# Side-chain replacements in a helical minibinder against YiaG

The site addressed here on YiaG, a DNA-binding transcriptional regulator from Pseudomonadota, poses a problem of both shape and polarity. Its largely helical surface mixes glycine and alanine, which leave the backbone exposed, with larger nonpolar side chains and a cluster of charges. A 72-residue minibinder has to complement all three from two helices.

Target sequence: MFHYKDCGLSIVWLINGYAQEKMNKGFAYRIEDKSGLHRLIAKALINRRGSLTGREMYFIRSEMNLLTRELGEKMGVGASIVSQWEQSCHPLPRGADIALRTIYVGLLLEESERELHVHLLSESGQDRFIEQLIFRFIDRQWQRYVPLPGSPAEIEPI

Starting binder sequence: MTKQERKNDLKVLKAGIKLLRELLDDLYARNLAALKAAGKATKKGLKKLDKKFDKIYKEQDKQAKKLLKEVG

Here is the predicted structure of the unmutated complex.
């Protein structure tokens, strides 16, 4: 299993879909269909219970292709407030968390997916442990891997 | 949390609630259009659609009130 940290998150693990390539000065990793992977990461984050972090906000804003100013305009705050949230190690304030998820749903999810998410925000705000996100690459597509209930996800260092 | 931070959180929460309401209104309009296109905009079909969405709107209002109390 590969710990995918280059996306800026610490909770993302890949079962496969990566290759270690030898370079003159060490090793590099190549990731299959990175854009498809990043879209699945974003979808997993917005469906997760519990408040998102500033790092996760940064990731989601990047997926929406928005500047801090542009996200701030949608949230009704200045760019400096968005930057402060993204730099914080604390979970987002409740209002920012909900607004961020709502903006993502409105901009990027397909209409069939939007219908499913309309009810999600009514269930948001329940505190949960931080779940690791595990993905596998099958049939040229990324898929989220969910371990069996009661079995902890096994995470191997690189 | 400072008074200014709490005020900002409440402002952003109100913006998020408004955006969610707009998304829900758009979803209702699209469901209604789909019902008409399928020839199912009968009295019974419209009543069922409206009943479904009335439940969603009521739940949204309940959650908005709860969240506004938690942040404010």
């Amino acid at each position: 299993m590969f710990h995918y940290k280059d996306c800026g998150l610490s909770i993302v693990w890949l079962i496969n879909g990566y290759a270690q390539e030898k370079m003159n000065k060490g090793f590099a990793y190549r990731i299959e269909d990175k854009s498809g992977l990043h879209r699945l990461i974003a979808k997993a984050l917005i469906n997760r219970r519990g408040s998102l972090t500033g790092r996760e906000m940064y990731f989601i804003r990047s997926e929406m292709n928005l500047l801090t100013r542009e996200l701030g305009e949608k949230m009704g705050v200045g760019a400096s407030i968005v930057s402060q949230w993204e730099q914080s190690c604390h979970p987002l304030p409740r209002g920012a968390d909900i607004a961020l998820r709502t903006i993502y749903v409105g901009l990027l999810l397909e209409e069939s997916e939007r219908e499913l998410h309309v009810h999600l925000l009514s269930e948001s705000g329940q505190d949960r442990f931080i779940e690791q996100l595990i993905f596998r690459f099958i049939d040229r597509q990324w898929q989220r891997y969910v371990p069996l209930p009661g079995s902890p996800a096994e995470i191997e260092p690189i | 949390m400072t008074k200014q931070e709490r005020k900002n959180d409440l402002k952003v929460l109100k913006a998020g609630i408004k955006l969610l309401r707009e998304l829900l209104d758009d979803l209702y309009a699209r469901n209604l259009a789909a019902l008409k296109a399928a020839g199912k905009a009968t009295k019974k079909g419209l009543k069922k659609l409206d009943k479904k969405f009335d439940k969603i709107y009521k739940e949204q209002d309940k959650q908005a009130k709860k969240l506004l109390k938690e942040v404010g």

All structures and binding changes described here are computed rather than measured. Each variant is made from, and compared with, the best design so far, called the parent. Residues cited with numbers up to 72 belong to the binder, and higher numbers to the target.

In the starting design, helix 1 runs from target P93 and W85, past T102, to E111. Helix 2 adds a salt bridge between K52 and target E115, and nonpolar contacts through I56 and L67.

## 1. L20Y, K52A, Q63Y

The L20Y/K52A/Q63Y variant is predicted to bind less strongly than the parent, which is retained. In the parent, L20 lies against target T102 and L121, K52 pairs with E115, and Q63 meets S122. Alanine cannot form that salt bridge, and the tyrosines need more room, but the variant cannot be placed reliably on the target, so the cause remains open.

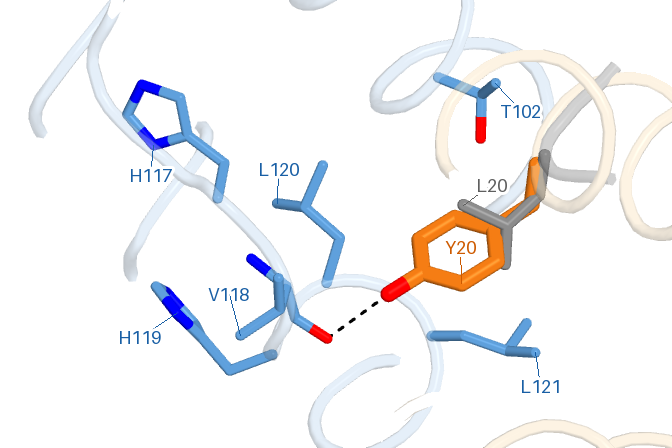
L20Y near target T102, L120 and L121, with the old side chain gray, the new one orange and target residues blue. Here and below, any dashes link polar atoms that lie close in one sampled model; a bond that most other predictions lack is treated as absent in the text.

## 2. V12A, I56W

With V12A and I56W, the predicted interface is far better, and this variant becomes the parent. V12 in helix 1 contacts target W85, G95 and A96, whereas alanine keeps only A96. In helix 2, tryptophan gives up isoleucine's contact with H119 and finds no lasting partner.

Elsewhere, D9 gains a hydrogen bond to the A96 backbone, M1 reaches P93 and N8 reaches I81, while K11 loses its hydrogen bond to the G76 backbone. A smaller residue 12 may let helix 1 settle more favorably, although this comparison alone cannot separate the replacements.

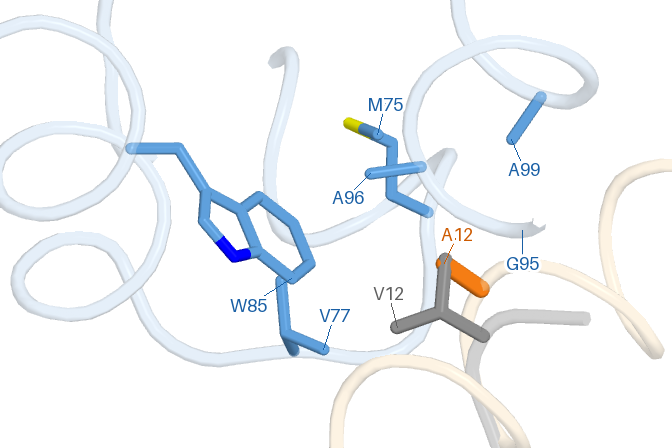
V12A among target W85, G95 and A96.

## 3. L13Y, G16E

Together, L13Y and G16E are predicted to weaken binding greatly, and neither is kept. In the parent's first helix, L13 rests on target G95 and G16 grazes A99 and T102. The variant has no dependable modelled arrangement. Plausibly, a charged glutamate cannot fit where glycine faces the target helix, though tyrosine may also contribute.

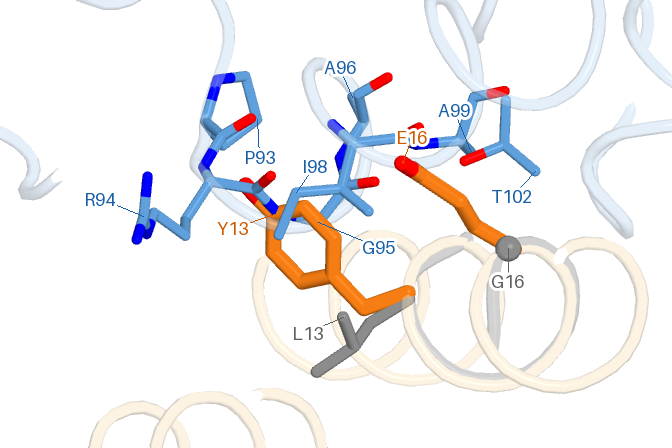
G16E and L13Y overlaid on the parent's pose, near target G95, A99 and T102.

## 4. A12P, W56I

Built with A12P and W56I, this variant is expected to be much the weaker binder, so the parent stands. Proline extends the contacts of position 12 from target A96 to M75, V77 and G95, and I56 meets V118. However, the hydrogen bond from D9 to A96 disappears, as do the M1–P93 and L23–V105 contacts. Proline lacks the amide hydrogen that a helix needs and may distort this segment.

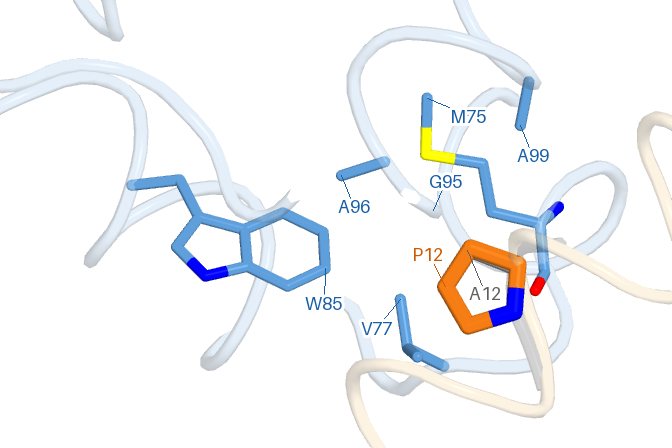
A12P among target M75, V77, G95 and A96.

## 5. L20M, N31Y, L67F

L20M, N31Y and L67F seem to leave predicted affinity about intact, and the parent is unchanged. Methionine keeps target T102 and trades L120 for L121, Y31 hydrogen-bonds to E115, and F67 adds S122 to leucine's contacts with R94 and I98. These added contacts bring no evident net benefit.

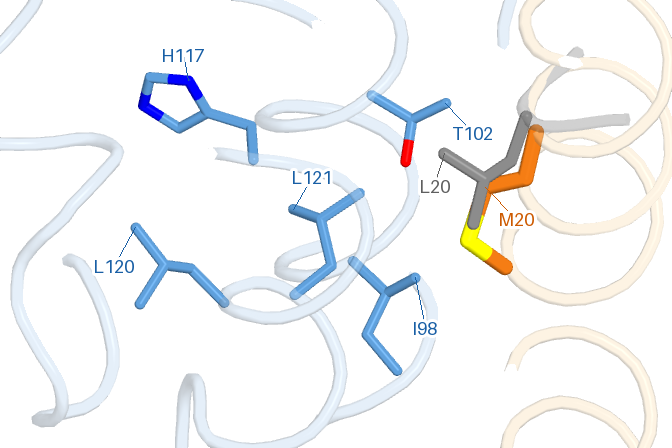
L20M beside target T102, L120 and L121.

## 6. L13F, Q63M, K66L

For L13F, Q63M and K66L, computed affinity worsens, and the parent is retained. F13 touches target I98 as well as G95, residue 63 stays on L121, and residue 66 has no stable partner in either form. M1 loses P93 while A12 gains W85, hinting at a small adjustment of helix 1, but the contacts do not clearly explain the decline.

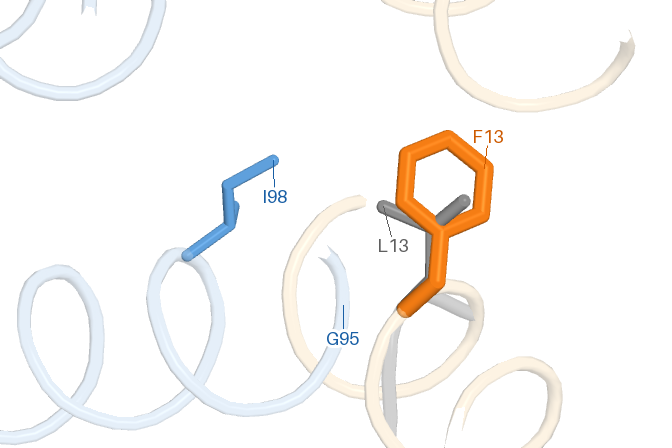
L13F beside target G95 and I98.

## 7. G16M, L19V, L67W

The G16M/L19V/L67W variant is predicted to bind far less strongly and is set aside. In the parent, G16 skims target A99 and T102, L19 meets I103, and L67 lies on R94 and I98. The variant's placement is too uncertain to assign contacts. As in variant 3, a large loss accompanies a long side chain at position 16, suggesting crowding without isolating it.

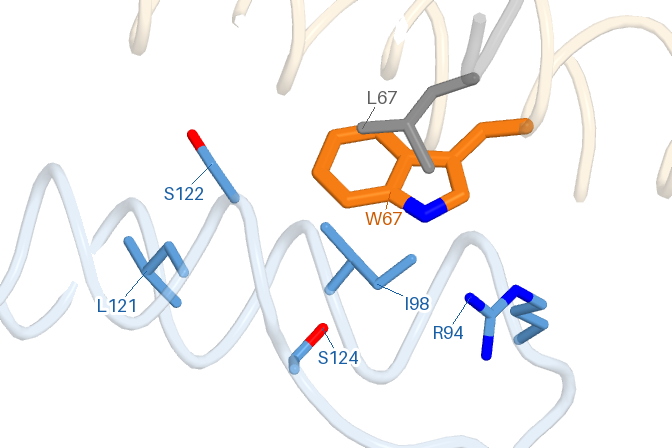
L67W near target R94, I98 and L121.

## 8. W56I

With W56I alone, the modelled interface is better, giving a new parent. Isoleucine makes a nonpolar contact with target V118, where tryptophan has no consistent partner.

This design differs from the start only by V12A, which therefore accounts for the gain in variant 2. It differs from variant 4 only at position 12, which assigns that loss to proline.

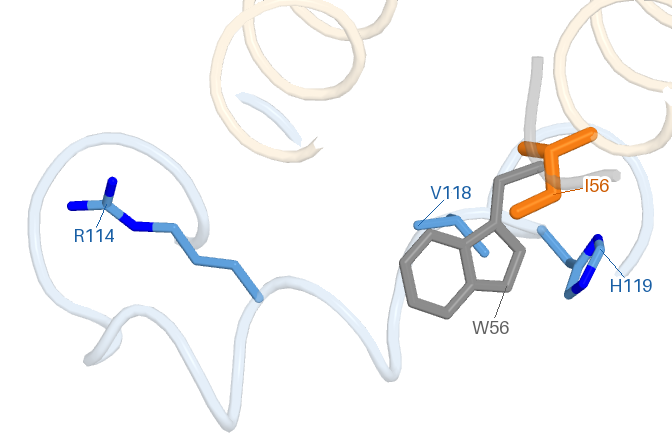
W56I near target R114, V118 and H119.

## 9. L13F, L19V

In helix 1, L13F and L19V are predicted to weaken binding, and the parent stays. F13 again adds target I98 to G95, while the shorter V19 contacts T102 instead of I103. Losing a nonpolar partner, valine's lower helix propensity or the ring's bulk could each be responsible.

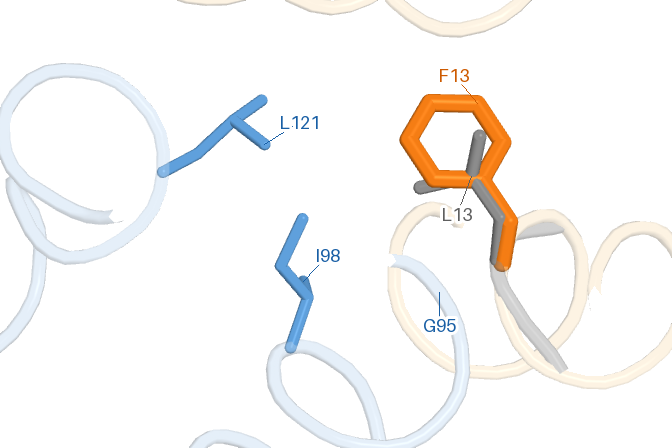
L13F with target G95, I98 and L121.

## 10. N8Y, D26E, A64L

The variant built with N8Y, D26E and A64L is expected to be the weaker binder and is not carried forward. Y8 adds target V77 to I81, E26 turns a marginal contact with R114 into a salt bridge, and L64 loses alanine's faint contact with L121. I17 and Q63 also leave L121, and I56 moves from V118 to H119. Disturbed packing around L121 may outweigh the new ion pair.

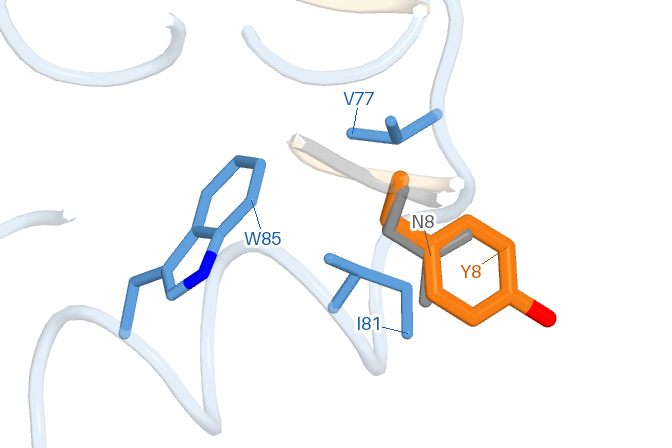
N8Y near target V77, I81 and W85.

## 11. L20G

L20G seems to leave computed affinity roughly intact, and the parent keeps leucine. Glycine gives up target L121 and only brushes T102, and the I17–L121 and L24–V118 contacts also lapse. New L13–I98 and L19–T102 contacts and a D26–R114 salt bridge may compensate. Despite its central location, the L20 side chain appears dispensable.

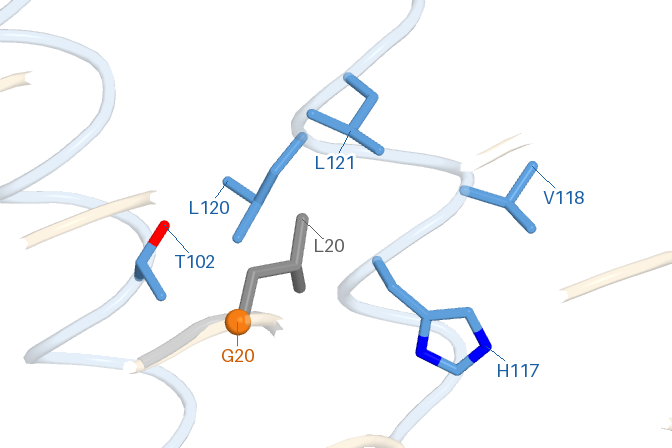
L20G near target T102, V118 and L121.

## 12. L23I, R30S, A34R

For L23I, R30S and A34R, predicted affinity improves, and all three pass into the parent. Residue 23 keeps target G106 and exchanges V105 for R114. S30 hydrogen-bonds to E111 in place of arginine's salt bridge, and R34 just reaches E111, which alanine does not. L13 gains I98 and L19 gains T102, while L67 loses R94. Serine may satisfy the carboxylate while R34 keeps a positive charge nearby, but the individual contributions are unresolved.

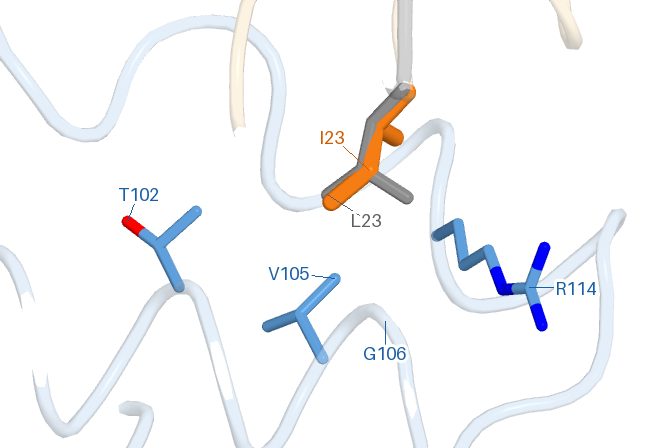
L23I among target V105, G106 and R114.

## 13. L13F, E59D, L67M

The L13F/E59D/L67M variant is expected to bind far less strongly, leaving the parent in place. F13 keeps target G95 but loses I98, and M67 keeps L121 but trades I98 for R94. D59, one methylene shorter than glutamate, loses the hydrogen bond to S122. Uncovering I98 and breaking this bond may both contribute.

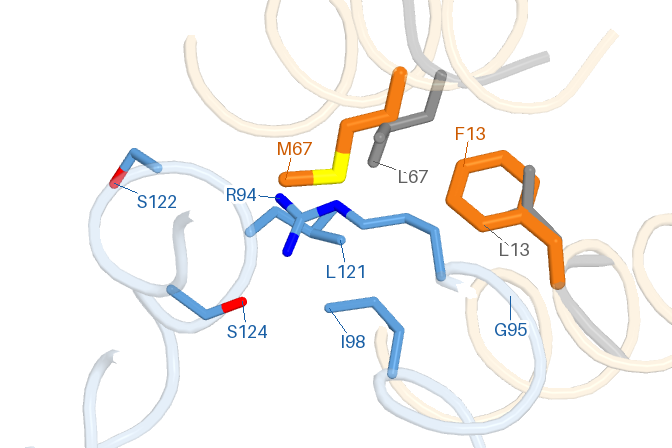
L67M and L13F near target R94, G95, I98 and L121.

## 14. K11R, N31E

With K11R and N31E, the predicted interface is about as good as the parent's, and neither is adopted. Residue 11 moves from target V77 to G76 in the same loop. E31 puts a negative charge near E115, which asparagine only grazes. Solvent may screen the repulsion, or the two replacements may offset each other.

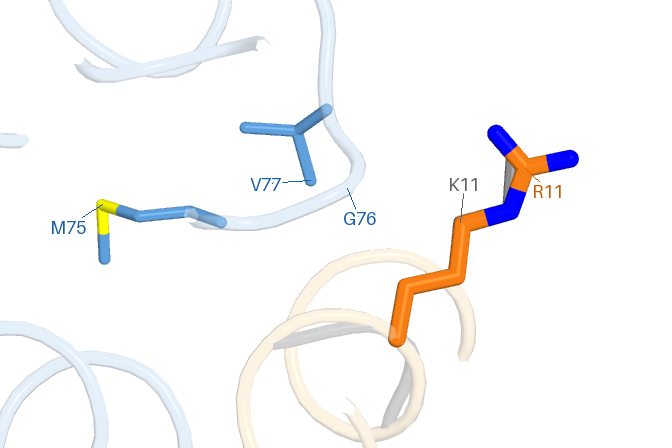
K11R beside target M75, G76 and V77.

## 15. D9F, A12Q

Early in helix 1, D9F and A12Q are predicted to weaken binding sharply, and the parent is kept. D9 hydrogen-bonds to the backbone of target G95 and A96, which a phenyl ring cannot do. F9 instead spreads over M75, V77, W85, G95 and A96, largely the surface that A12 lightly touches in the parent, and Q12 lies against K74 and M75. The binder shifts, losing the N8–I81, K11–V77 and L13–G95 contacts. Added bulk and the lost polar anchor probably displace the helix.

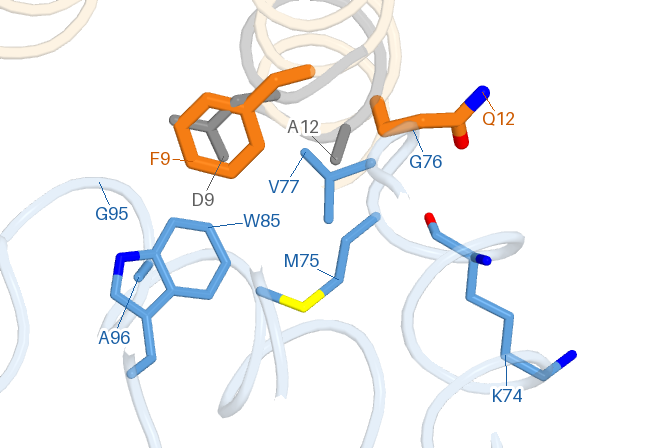
D9F and A12Q near target K74, M75, W85, G95 and A96, with the parent overlaid on the new pose.

## 16. L13F, L24F, E59D

Built with L13F, L24F and E59D, this variant is predicted to be the weaker binder and is not retained. F13 preserves leucine's contacts with target G95 and I98, and F24 stays on V118. However, D59 loses the hydrogen bond to S122, and L67 leaves I98. The resemblance to variant 13 suggests that these interactions matter, without separating L13F from E59D.

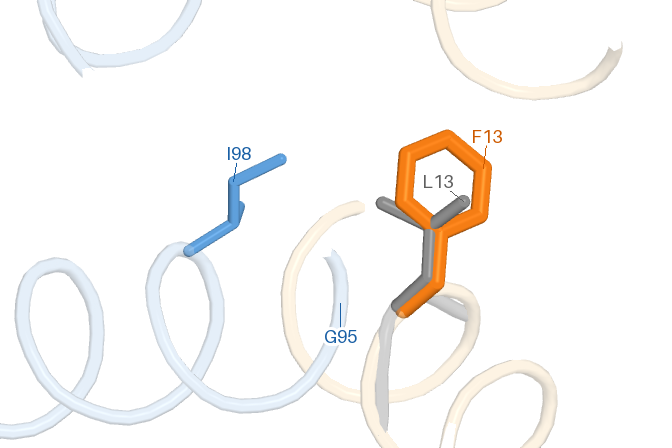
L13F against target G95 and I98.

## The final design and what the predictions favor

The best design is variant 12, which carries V12A, L23I, R30S and A34R. Its interface is modelled with confidence, and it is predicted to bind far better than the start.

Final binder sequence: MTKQERKNDLKALKAGIKLLREILDDLYASNLARLKAAGKATKKGLKKLDKKFDKIYKEQDKQAKKLLKEVG

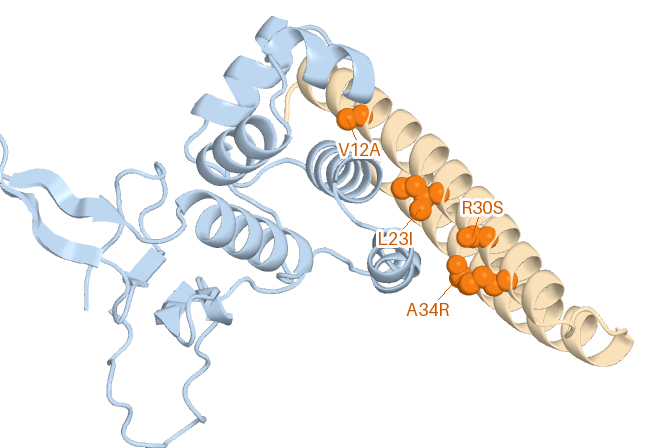
The final complex, with the target pale blue, the binder pale orange and side chains that differ from the start as orange spheres.

The predictions favor small side chains where helix 1 passes target G95, A96 and A99. The clearest preference is for alanine over valine or proline at position 12. Glycine at 16 and a backbone-binding aspartate at 9 also appear favored, on the evidence of combined replacements.

Aliphatic residues carry the middle of the interface: L13 and L67 on target I98, L19 on T102 and I103, I17 on L121, I23 on G106, and L24 and I56 on V118. Isoleucine is preferred to tryptophan at 56, whereas position 20 tolerates even glycine. Polar partners complete the site, with S30 bonded to target E111, K52 to E115 and E59 to S122.

The predictions argue against proline at 12 and, less directly, against bulk at 9, 12 or 16, aromatic rings at 13, and shorter side chains at 19 or 59. Overall, they favor a closely seated first helix with intact hydrogen bonds over larger side chains that merely touch more of the target.